Antibody design against a DUF6471 domain

An aspartate sits in a short loop between two helices, its negative charge set beside a pair of lysines and a greasy stretch of leucine and methionine. This is the site on our target, a DUF6471 domain-containing protein from Campylobacterota.

Target sequence: MNKEEVTKHVKQVIKMEMLKKDINFVELRKMMEEKGYNYSLDAIRQKVGRGTYDARFLFEFTDSLDLDVKFVDKE

The binder is an antibody Fv with a heavy chain (HC) and a light chain (LC), each numbered sequentially. Residues without a chain label belong to the target.

Starting design: VH: QVQLQQSGPELVRPGVSVKISCKGSGYNIKLYSTHWVKQSHAESLEWIGVILADIDLSNYNQKFKDKATMTVDISSSTAYLELARLTSEDSAIYYCAREIGLTERGLYWGQGTLVTVSS VL: DIVMTQTPKFLLVSAGDKVTITCKASQSVNNYFTWYQQKPGQSPKLLIYYASNRYTGVPDRFTGSGYGTDFTFTISTVQAEDLAVYFCQQYYSLPNTFGGGTKVEIK

Backbone model:
Amino acid sequence: MNKEEVTKHVKQVIKMEMLKKDINFVELRKMMEEKGYNYSLDAIRQKVGRGTYDARFLFEFTDSLDLDVKFVDKE
Amino acid sequence: QVQLQQSGPELVRPGVSVKISCKGSGYNIKLYSTHWVKQSHAESLEWIGVILADIDLSNYNQKFKDKATMTVDISSSTAYLELARLTSEDSAIYYCAREIGLTERGLYWGQGTLVTVSS
Amino acid sequence: DIVMTQTPKFLLVSAGDKVTITCKASQSVNNYFTWYQQKPGQSPKLLIYYASNRYTGVPDRFTGSGYGTDFTFTISTVQAEDLAVYFCQQYYSLPNTFGGGTKVEIK
Repeated sequence: MNKEEVTKHVKQVIKMEMLKKDINFVELRKMMEEKGYNYSLDAIRQKVGRGTYDARFLFEFTDSLDLDVKFVDKE
Repeated sequence: QVQLQQSGPELVRPGVSVKISCKGSGYNIKLYSTHWVKQSHAESLEWIGVILADIDLSNYNQKFKDKATMTVDISSSTAYLELARLTSEDSAIYYCAREIGLTERGLYWGQGTLVTVSS
Repeated sequence: DIVMTQTPKFLLVSAGDKVTITCKASQSVNNYFTWYQQKPGQSPKLLIYYASNRYTGVPDRFTGSGYGTDFTFTISTVQAEDLAVYFCQQYYSLPNTFGGGTKVEIK
């Protein structure tokens, strides 16, 4: 993948899980807050929208949605 | 009160396109996903896709990727489904539906739009 | 795609009978599973969400159960107004998919 494709993939990782569960950013913030992860609405929108989130945020997101992170080999 | 009002029936010739509207009232359409479903006959429901404006993302069933285009106009609180290059196989009732919420998960459906493609 | 195999396709019953409908998913959908009722000339209406929870206003005679791949929907004492097609749906993964429907008719 080139740079633009990687950036698109990073943005979509979180958004696709949100779409599957019909979660908007307001609801995501509430779910994260319930797990003790406190971000402003603008911070969440920015991190997800720009694809600038770090690995900590990714694991906080998946924990908030009761998801595990798995690595699978390409076929 | 949440209401989904769809545009009226379409009777069209093969090869043309149609654009179905779904006006949502009583809620902010930006914040709730809109689903589209095709019913070809009484026992055939096919999920077309989902669009959520708040996260700027849509996803289509692969069967409909080259057939259907979903859009949302936030200012008019209206979702649209455009169906391209219609054939007789596209004759069906098309529903828009809104996700009810996180607590009671499921769809609240519009009244449906009958599309008839004349032979 | 997750295939939902719904059985039976058709039931002809008497008022007061118990109706049982099953859906099998081709892979686990956990409890991300709904039942819809579609009366003649109407759009589908939600009956059961999360496999077993009745939606607001749904009568007690409608119940759902299951987890994973095997799901059951029951009408304990069917009434004349329950004449409809019933659909299962999974929303665990995209595309969301529906069962083929069960038409319930009352003698």

All structures and binding outcomes here are computational estimates, and none has been measured. Each candidate is compared with the parent, the best design so far.

In the starting model, HC Ser33 and HC His35 hydrogen-bond to that aspartate, Asp22. CDR-H2 lies along the helix carrying Lys15, Met16, Met18 and Leu19, while CDR-H3 and the light chain reach Lys20, Lys21 and Glu27.

We begin with HC Leu57→Asp, at a CDR-H2 leucine that rests against Lys15, Met16 and Leu19. The candidate is predicted to bind much worse, and the model cannot place it reliably. Burying a carboxylate against methionine and leucine probably costs more than the nearby lysine repays.

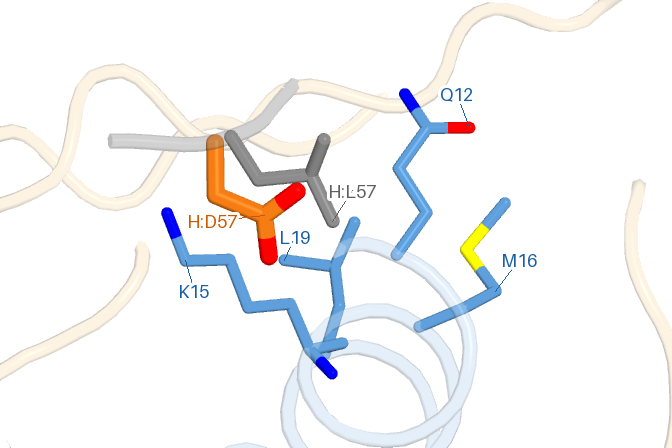
HC Leu57→Asp is overlaid on the parent's pose near Lys15, Met16 and Leu19, with the old side chain gray, the new one orange and target residues blue. These views use one predicted model apiece and draw its polar contacts as dashes; the text counts only contacts that most of the models share.

Next comes HC Ser33→Thr + HC Ile55→Tyr + HC Glu99→Lys. HC Ser33 hydrogen-bonds to Asp22, and HC Glu99 lies against that same acid. HC Ile55 contacts Lys15, Met18, Leu19 and Phe25, with a backbone hydrogen bond to Lys15. Predicted affinity decreases sharply, and the pose shifts. HC Lys99 forms a salt bridge with Asp22, but HC Thr33 and HC His35 make no hydrogen bond to it, and HC Tyr55 sits by Lys11, Gln12 and Lys15. The tyrosine may be too large for the old niche, though no single mutation can be blamed.

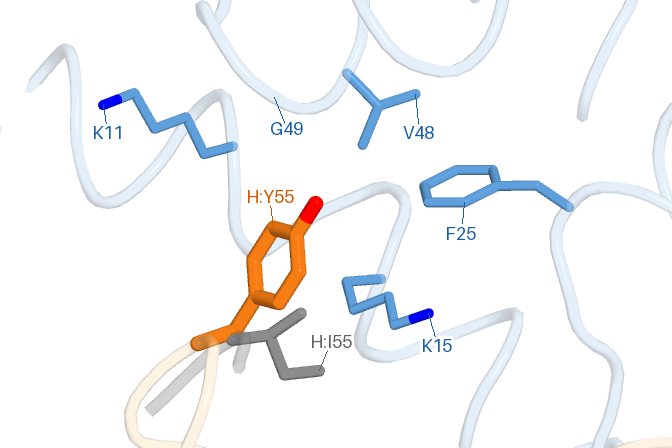
HC Ile55→Tyr is shown near Lys11, Lys15 and Phe25, with the parent overlaid on the candidate's pose.

LC Tyr91→Asp changes a CDR-L3 residue that only grazes Lys20. This is computed to be highly unfavorable, and no dependable pose emerges. So faint a contact explains little, but added negative charge may be unwelcome in the vicinity of Asp22.

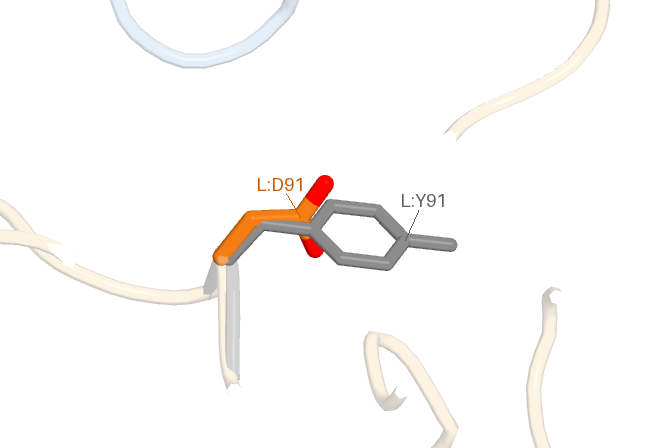
LC Tyr91→Asp is overlaid on the parent's pose, with no target residue close enough to draw.

HC Leu52→Ile rearranges a CDR-H2 side chain that brushes Leu19, Ile23 and Asn24. Predicted affinity is far lower, with the docking left uncertain. The contacts do not account for this. Isoleucine branches next to the backbone, which might disturb the loop's shape.

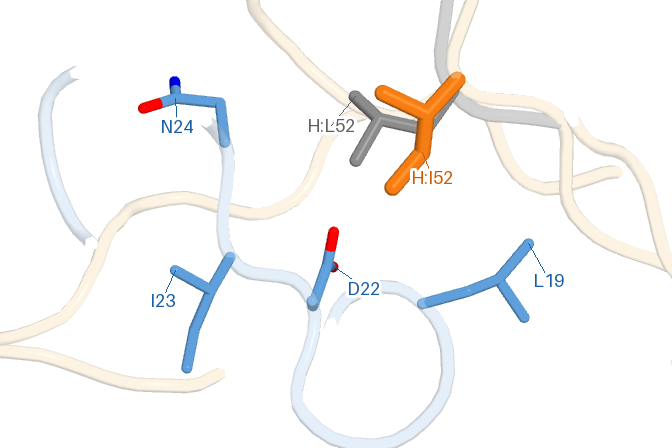
HC Leu52→Ile is shown near Leu19, Asp22, Ile23 and Asn24.

Consider HC Leu31→Phe + HC Ser33→Phe + HC Leu57→Phe. In CDR-H1, HC Leu31 touches Asn24 and hydrogen-bonds to it through the backbone, and HC Ser33 bonds to Asp22. HC Leu57 covers Lys15, Met16 and Leu19. The set is expected to hurt badly and yields no convincing complex. Phenylalanine cannot replace the serine's hydroxyl, and the rings may crowd the interface, but these effects cannot be separated.

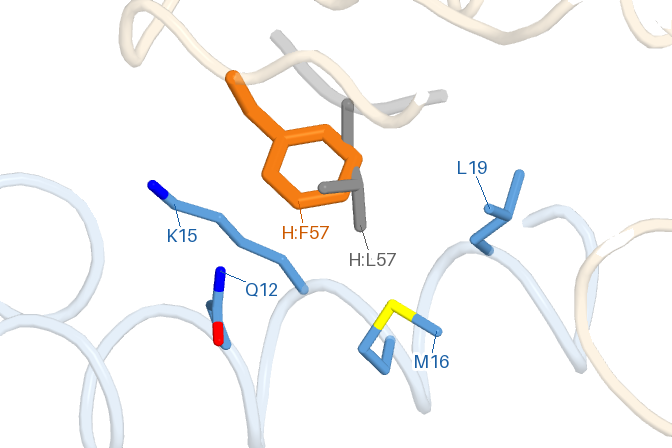
HC Leu57→Phe is shown near Gln12, Lys15, Met16 and Leu19.

HC Asp54→Ser alters a CDR-H2 residue that leans on Asn24, hydrogen-bonds to the Phe25 backbone and forms a salt bridge with Arg45. The model finds no settled pose, and predicted affinity falls steeply. An exposed backbone NH is a good partner for a carboxylate, and the shorter, neutral serine probably cannot stand in.

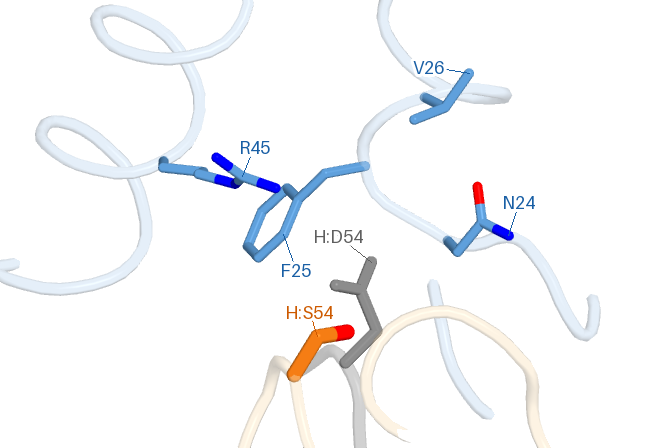
HC Asp54→Ser is shown near Asn24, Phe25, Val26 and Arg45.

In HC Asp54→Tyr + HC Leu102→Tyr + LC Tyr32→Ile, the same aspartate changes along with a CDR-H3 leucine lying against Glu27 and a CDR-L1 tyrosine hydrogen-bonded to Lys21. This candidate is predicted to bind far worse, and its placement is unreliable. Losing the carboxylate may be enough, judging by the serine variant, although the other mutations could contribute.

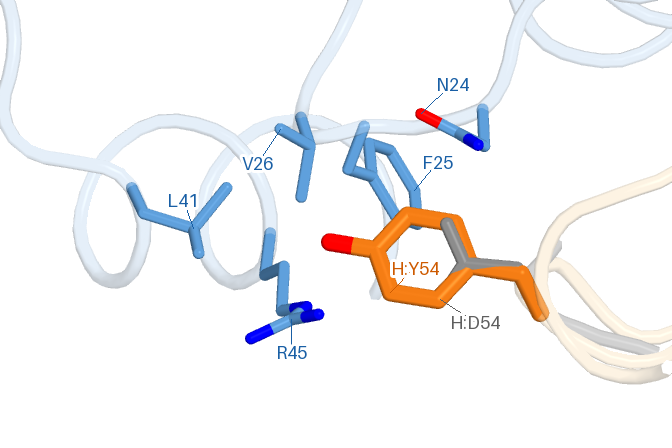
HC Asp54→Tyr is overlaid on the parent's pose near Asn24, Phe25 and Arg45.

HC Arg105→Asp reverses the charge of a CDR-H3 residue that lies along Lys21 and hydrogen-bonds to its backbone. The reversal is computed to be strongly unfavorable, leaving no trustworthy pose. An acid might seem a natural match for lysine, but aspartate cannot donate a hydrogen bond to a backbone carbonyl, and it may be repelled by Asp22.

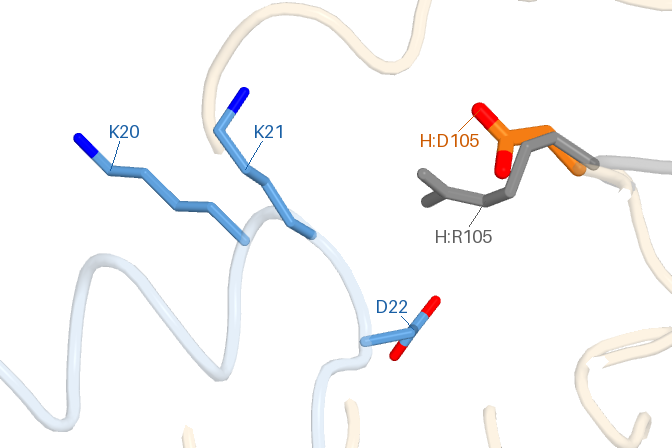
HC Arg105→Asp is overlaid on the parent's pose near Lys20, Lys21 and Asp22.

HC Ile55→Thr puts a hydroxyl on the side chain nestled among Lys15, Met18, Leu19 and Phe25. Predicted affinity is much lower, and the binding mode is unresolved. Threonine keeps the branching but is smaller and more polar, likely a poor fit for this hydrophobic patch.

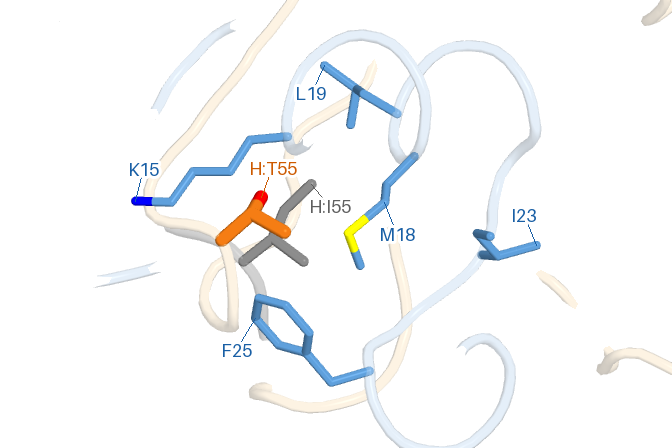
HC Ile55→Thr is shown near Lys15, Met18, Leu19 and Phe25.

HC Ile55→Ala leaves just a methyl group facing the same residues. It too is expected to hurt greatly, with no credible pose. Since alanine adds no polarity, the patch appears to need enough hydrocarbon to fill it.

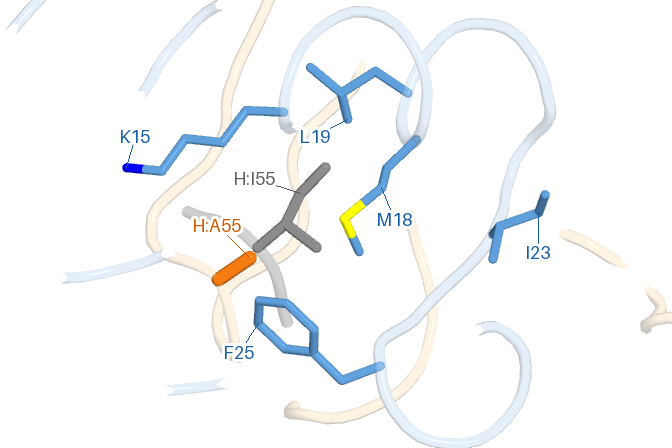
HC Ile55→Ala is shown near Lys15, Met18, Leu19 and Phe25.

Now take HC Asp54→Met + HC Glu99→Asn + HC Leu102→Asn. The old residues meet Asn24, Phe25 and Arg45 in the first case, Asp22 in the second and Glu27 in the third. Predicted affinity drops heavily, and the complex is poorly defined. Every replacement of HC Asp54 has gone this way, so its loss could mask whatever the asparagines do.

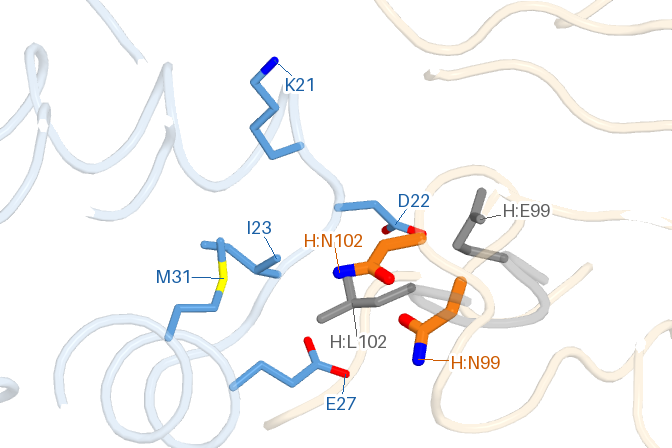
HC Leu102→Asn and HC Glu99→Asn are shown near Lys21, Asp22, Ile23 and Glu27.

LC Tyr91→Arg returns to the tyrosine at the fringe of Lys20. The candidate is predicted to bind better and becomes the parent. LC Arg91 forms a salt bridge with Asp22, and LC Leu94 now touches Leu19 as well as Lys20. The opposite results for aspartate and arginine suggest that this position senses the charge of Asp22, which a long, positive side chain can reach.

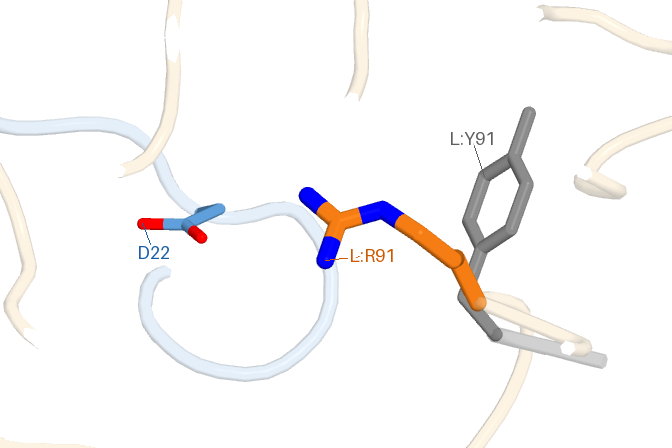
LC Tyr91→Arg is shown with Asp22.

On this parent we examine HC Leu52→Asp + HC Ser58→Arg + LC Leu94→Glu. HC Leu52 lightly touches Leu19, Ile23 and Asn24, HC Ser58 skims Leu19, and LC Leu94 sits against Leu19 and Lys20. The combination is computed to be very unfavorable and cannot be docked with confidence. Surrounding the nonpolar Leu19 with charges is a plausible cause, though each mutation's share is unknown.

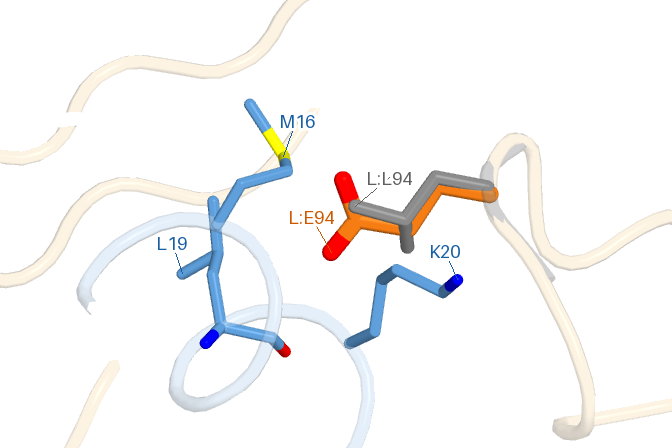
LC Leu94→Glu is overlaid on the parent's pose near Met16, Leu19 and Lys20.

HC Glu99→Ile replaces the CDR-H3 acid that presses against Asp22, like charge against like. Predicted affinity increases, and the mutation is carried forward with LC Arg91. HC Ile99 still touches Asp22, HC Gly101 gains a backbone-to-backbone hydrogen bond with it, and HC Leu102 moves to Lys21 as HC Ile100 takes over at Glu27. Relief of repulsion probably lets the loop settle. The earlier lysine and asparagine also removed this acid, but came with other mutations that may have hidden any benefit.

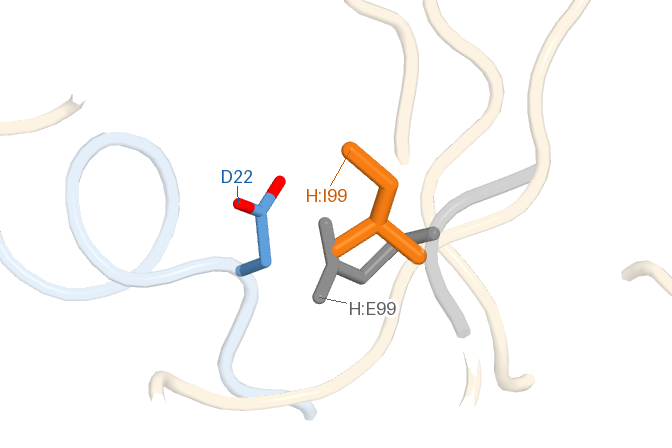
HC Glu99→Ile is shown with Asp22.

LC Asn96→Arg lengthens a CDR-L3 residue that has no consistent contact with the target. Predicted affinity is essentially unchanged, so the parent stays. Yet LC Arg96 makes a salt bridge with Asp22 and a hydrogen bond to the Lys20 backbone, and HC Ile100 gains Ile23 and Asn24. These contacts may only offset the cost of stripping water from another charge so near LC Arg91.

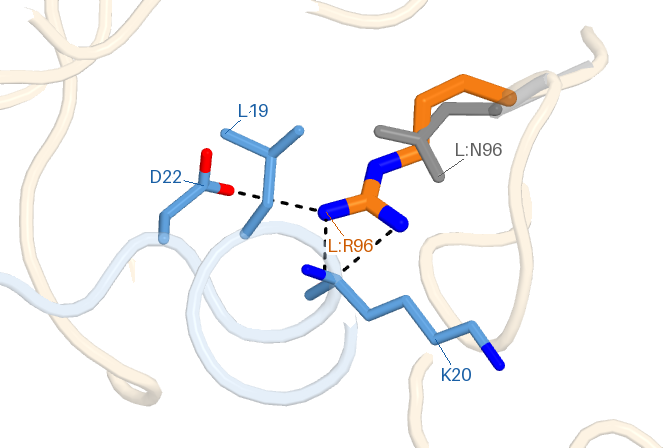
LC Asn96→Arg is shown near Leu19, Lys20 and Asp22.

HC Ala53→Pro + HC Leu57→Ala + LC Asn96→Arg joins that mutation to changes in CDR-H2. Neither HC Ala53 nor LC Asn96 has a steady target contact, while HC Leu57 rests on Lys15, Met16 and Leu19. The set is expected to help, and all three mutations are kept. LC Arg96 again engages Asp22 and the Lys20 backbone. HC Ala57 retains Lys15 and Leu19 but lets go of Met16, and HC Pro53 stays clear of the target. HC Leu52 now packs against Leu19 and Asn24, HC Ile55 reaches Asn24, and HC Asp54 loses its salt bridge with Arg45. Proline may stiffen the loop while alanine gives it room to seat. The arginine alone made no clear difference, so the CDR-H2 changes are probably involved, but neither was tried separately.

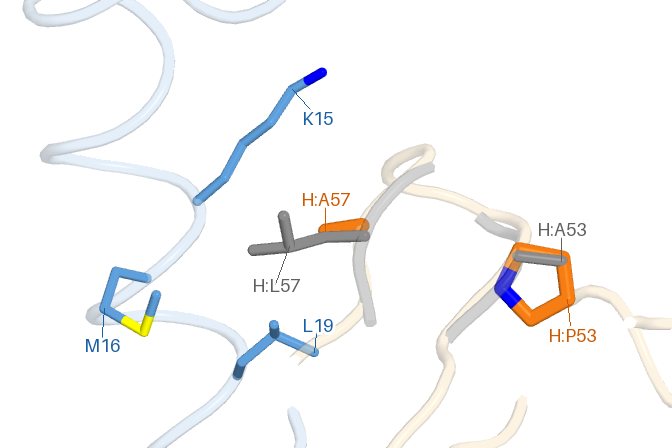
HC Leu57→Ala and HC Ala53→Pro are shown near Lys15, Met16 and Leu19.

This is the best design of the series. It carries HC Ala53→Pro + HC Leu57→Ala + HC Glu99→Ile + LC Tyr91→Arg + LC Asn96→Arg, has a confidently modelled interface, and is predicted to bind far better than the start.

Final design: VH: QVQLQQSGPELVRPGVSVKISCKGSGYNIKLYSTHWVKQSHAESLEWIGVILPDIDASNYNQKFKDKATMTVDISSSTAYLELARLTSEDSAIYYCARIIGLTERGLYWGQGTLVTVSS VL: DIVMTQTPKFLLVSAGDKVTITCKASQSVNNYFTWYQQKPGQSPKLLIYYASNRYTGVPDRFTGSGYGTDFTFTISTVQAEDLAVYFCQQRYSLPRTFGGGTKVEIK

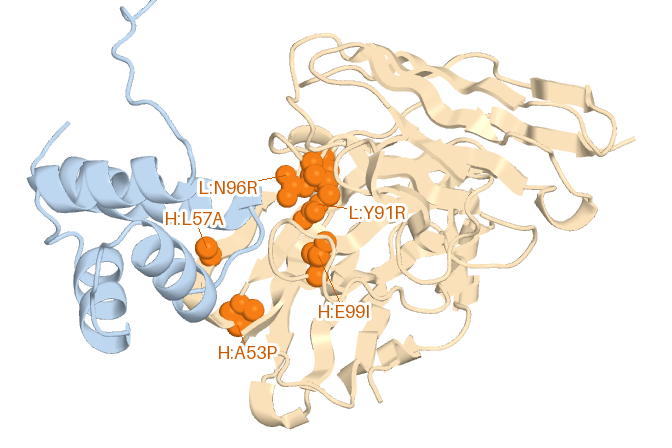
The whole final complex is shown with the target pale blue, the binder pale orange and side chains that differ from the start as orange spheres.

What does this target want from a binder? Around Asp22, the predictions favor hydrogen-bond partners at HC Ser33 and HC His35, a neutral isoleucine at HC position 99, and an arginine at LC position 91. Another arginine at LC position 96 is accommodated, with no clear predicted gain alone.

Over Met18, Leu19 and Phe25, they favor a full-sized aliphatic side chain at HC Ile55, with HC Val50, HC Leu52 and LC Leu94 also covering Leu19. HC position 57 can be small and nonpolar, at least alongside HC Pro53 and LC Arg96. HC Asp54 is worth keeping, probably for its hold on Asn24 and the Phe25 backbone, since the final design does without the Arg45 salt bridge.

The predictions argue against acids near Asp22, including in place of HC Arg105, against charges around Leu19, and against shrinking HC Ile55 or swapping HC Leu52 for its isomer. The neighboring lysines may invite acidic partners, but every candidate that introduces an acid is predicted to bind much worse.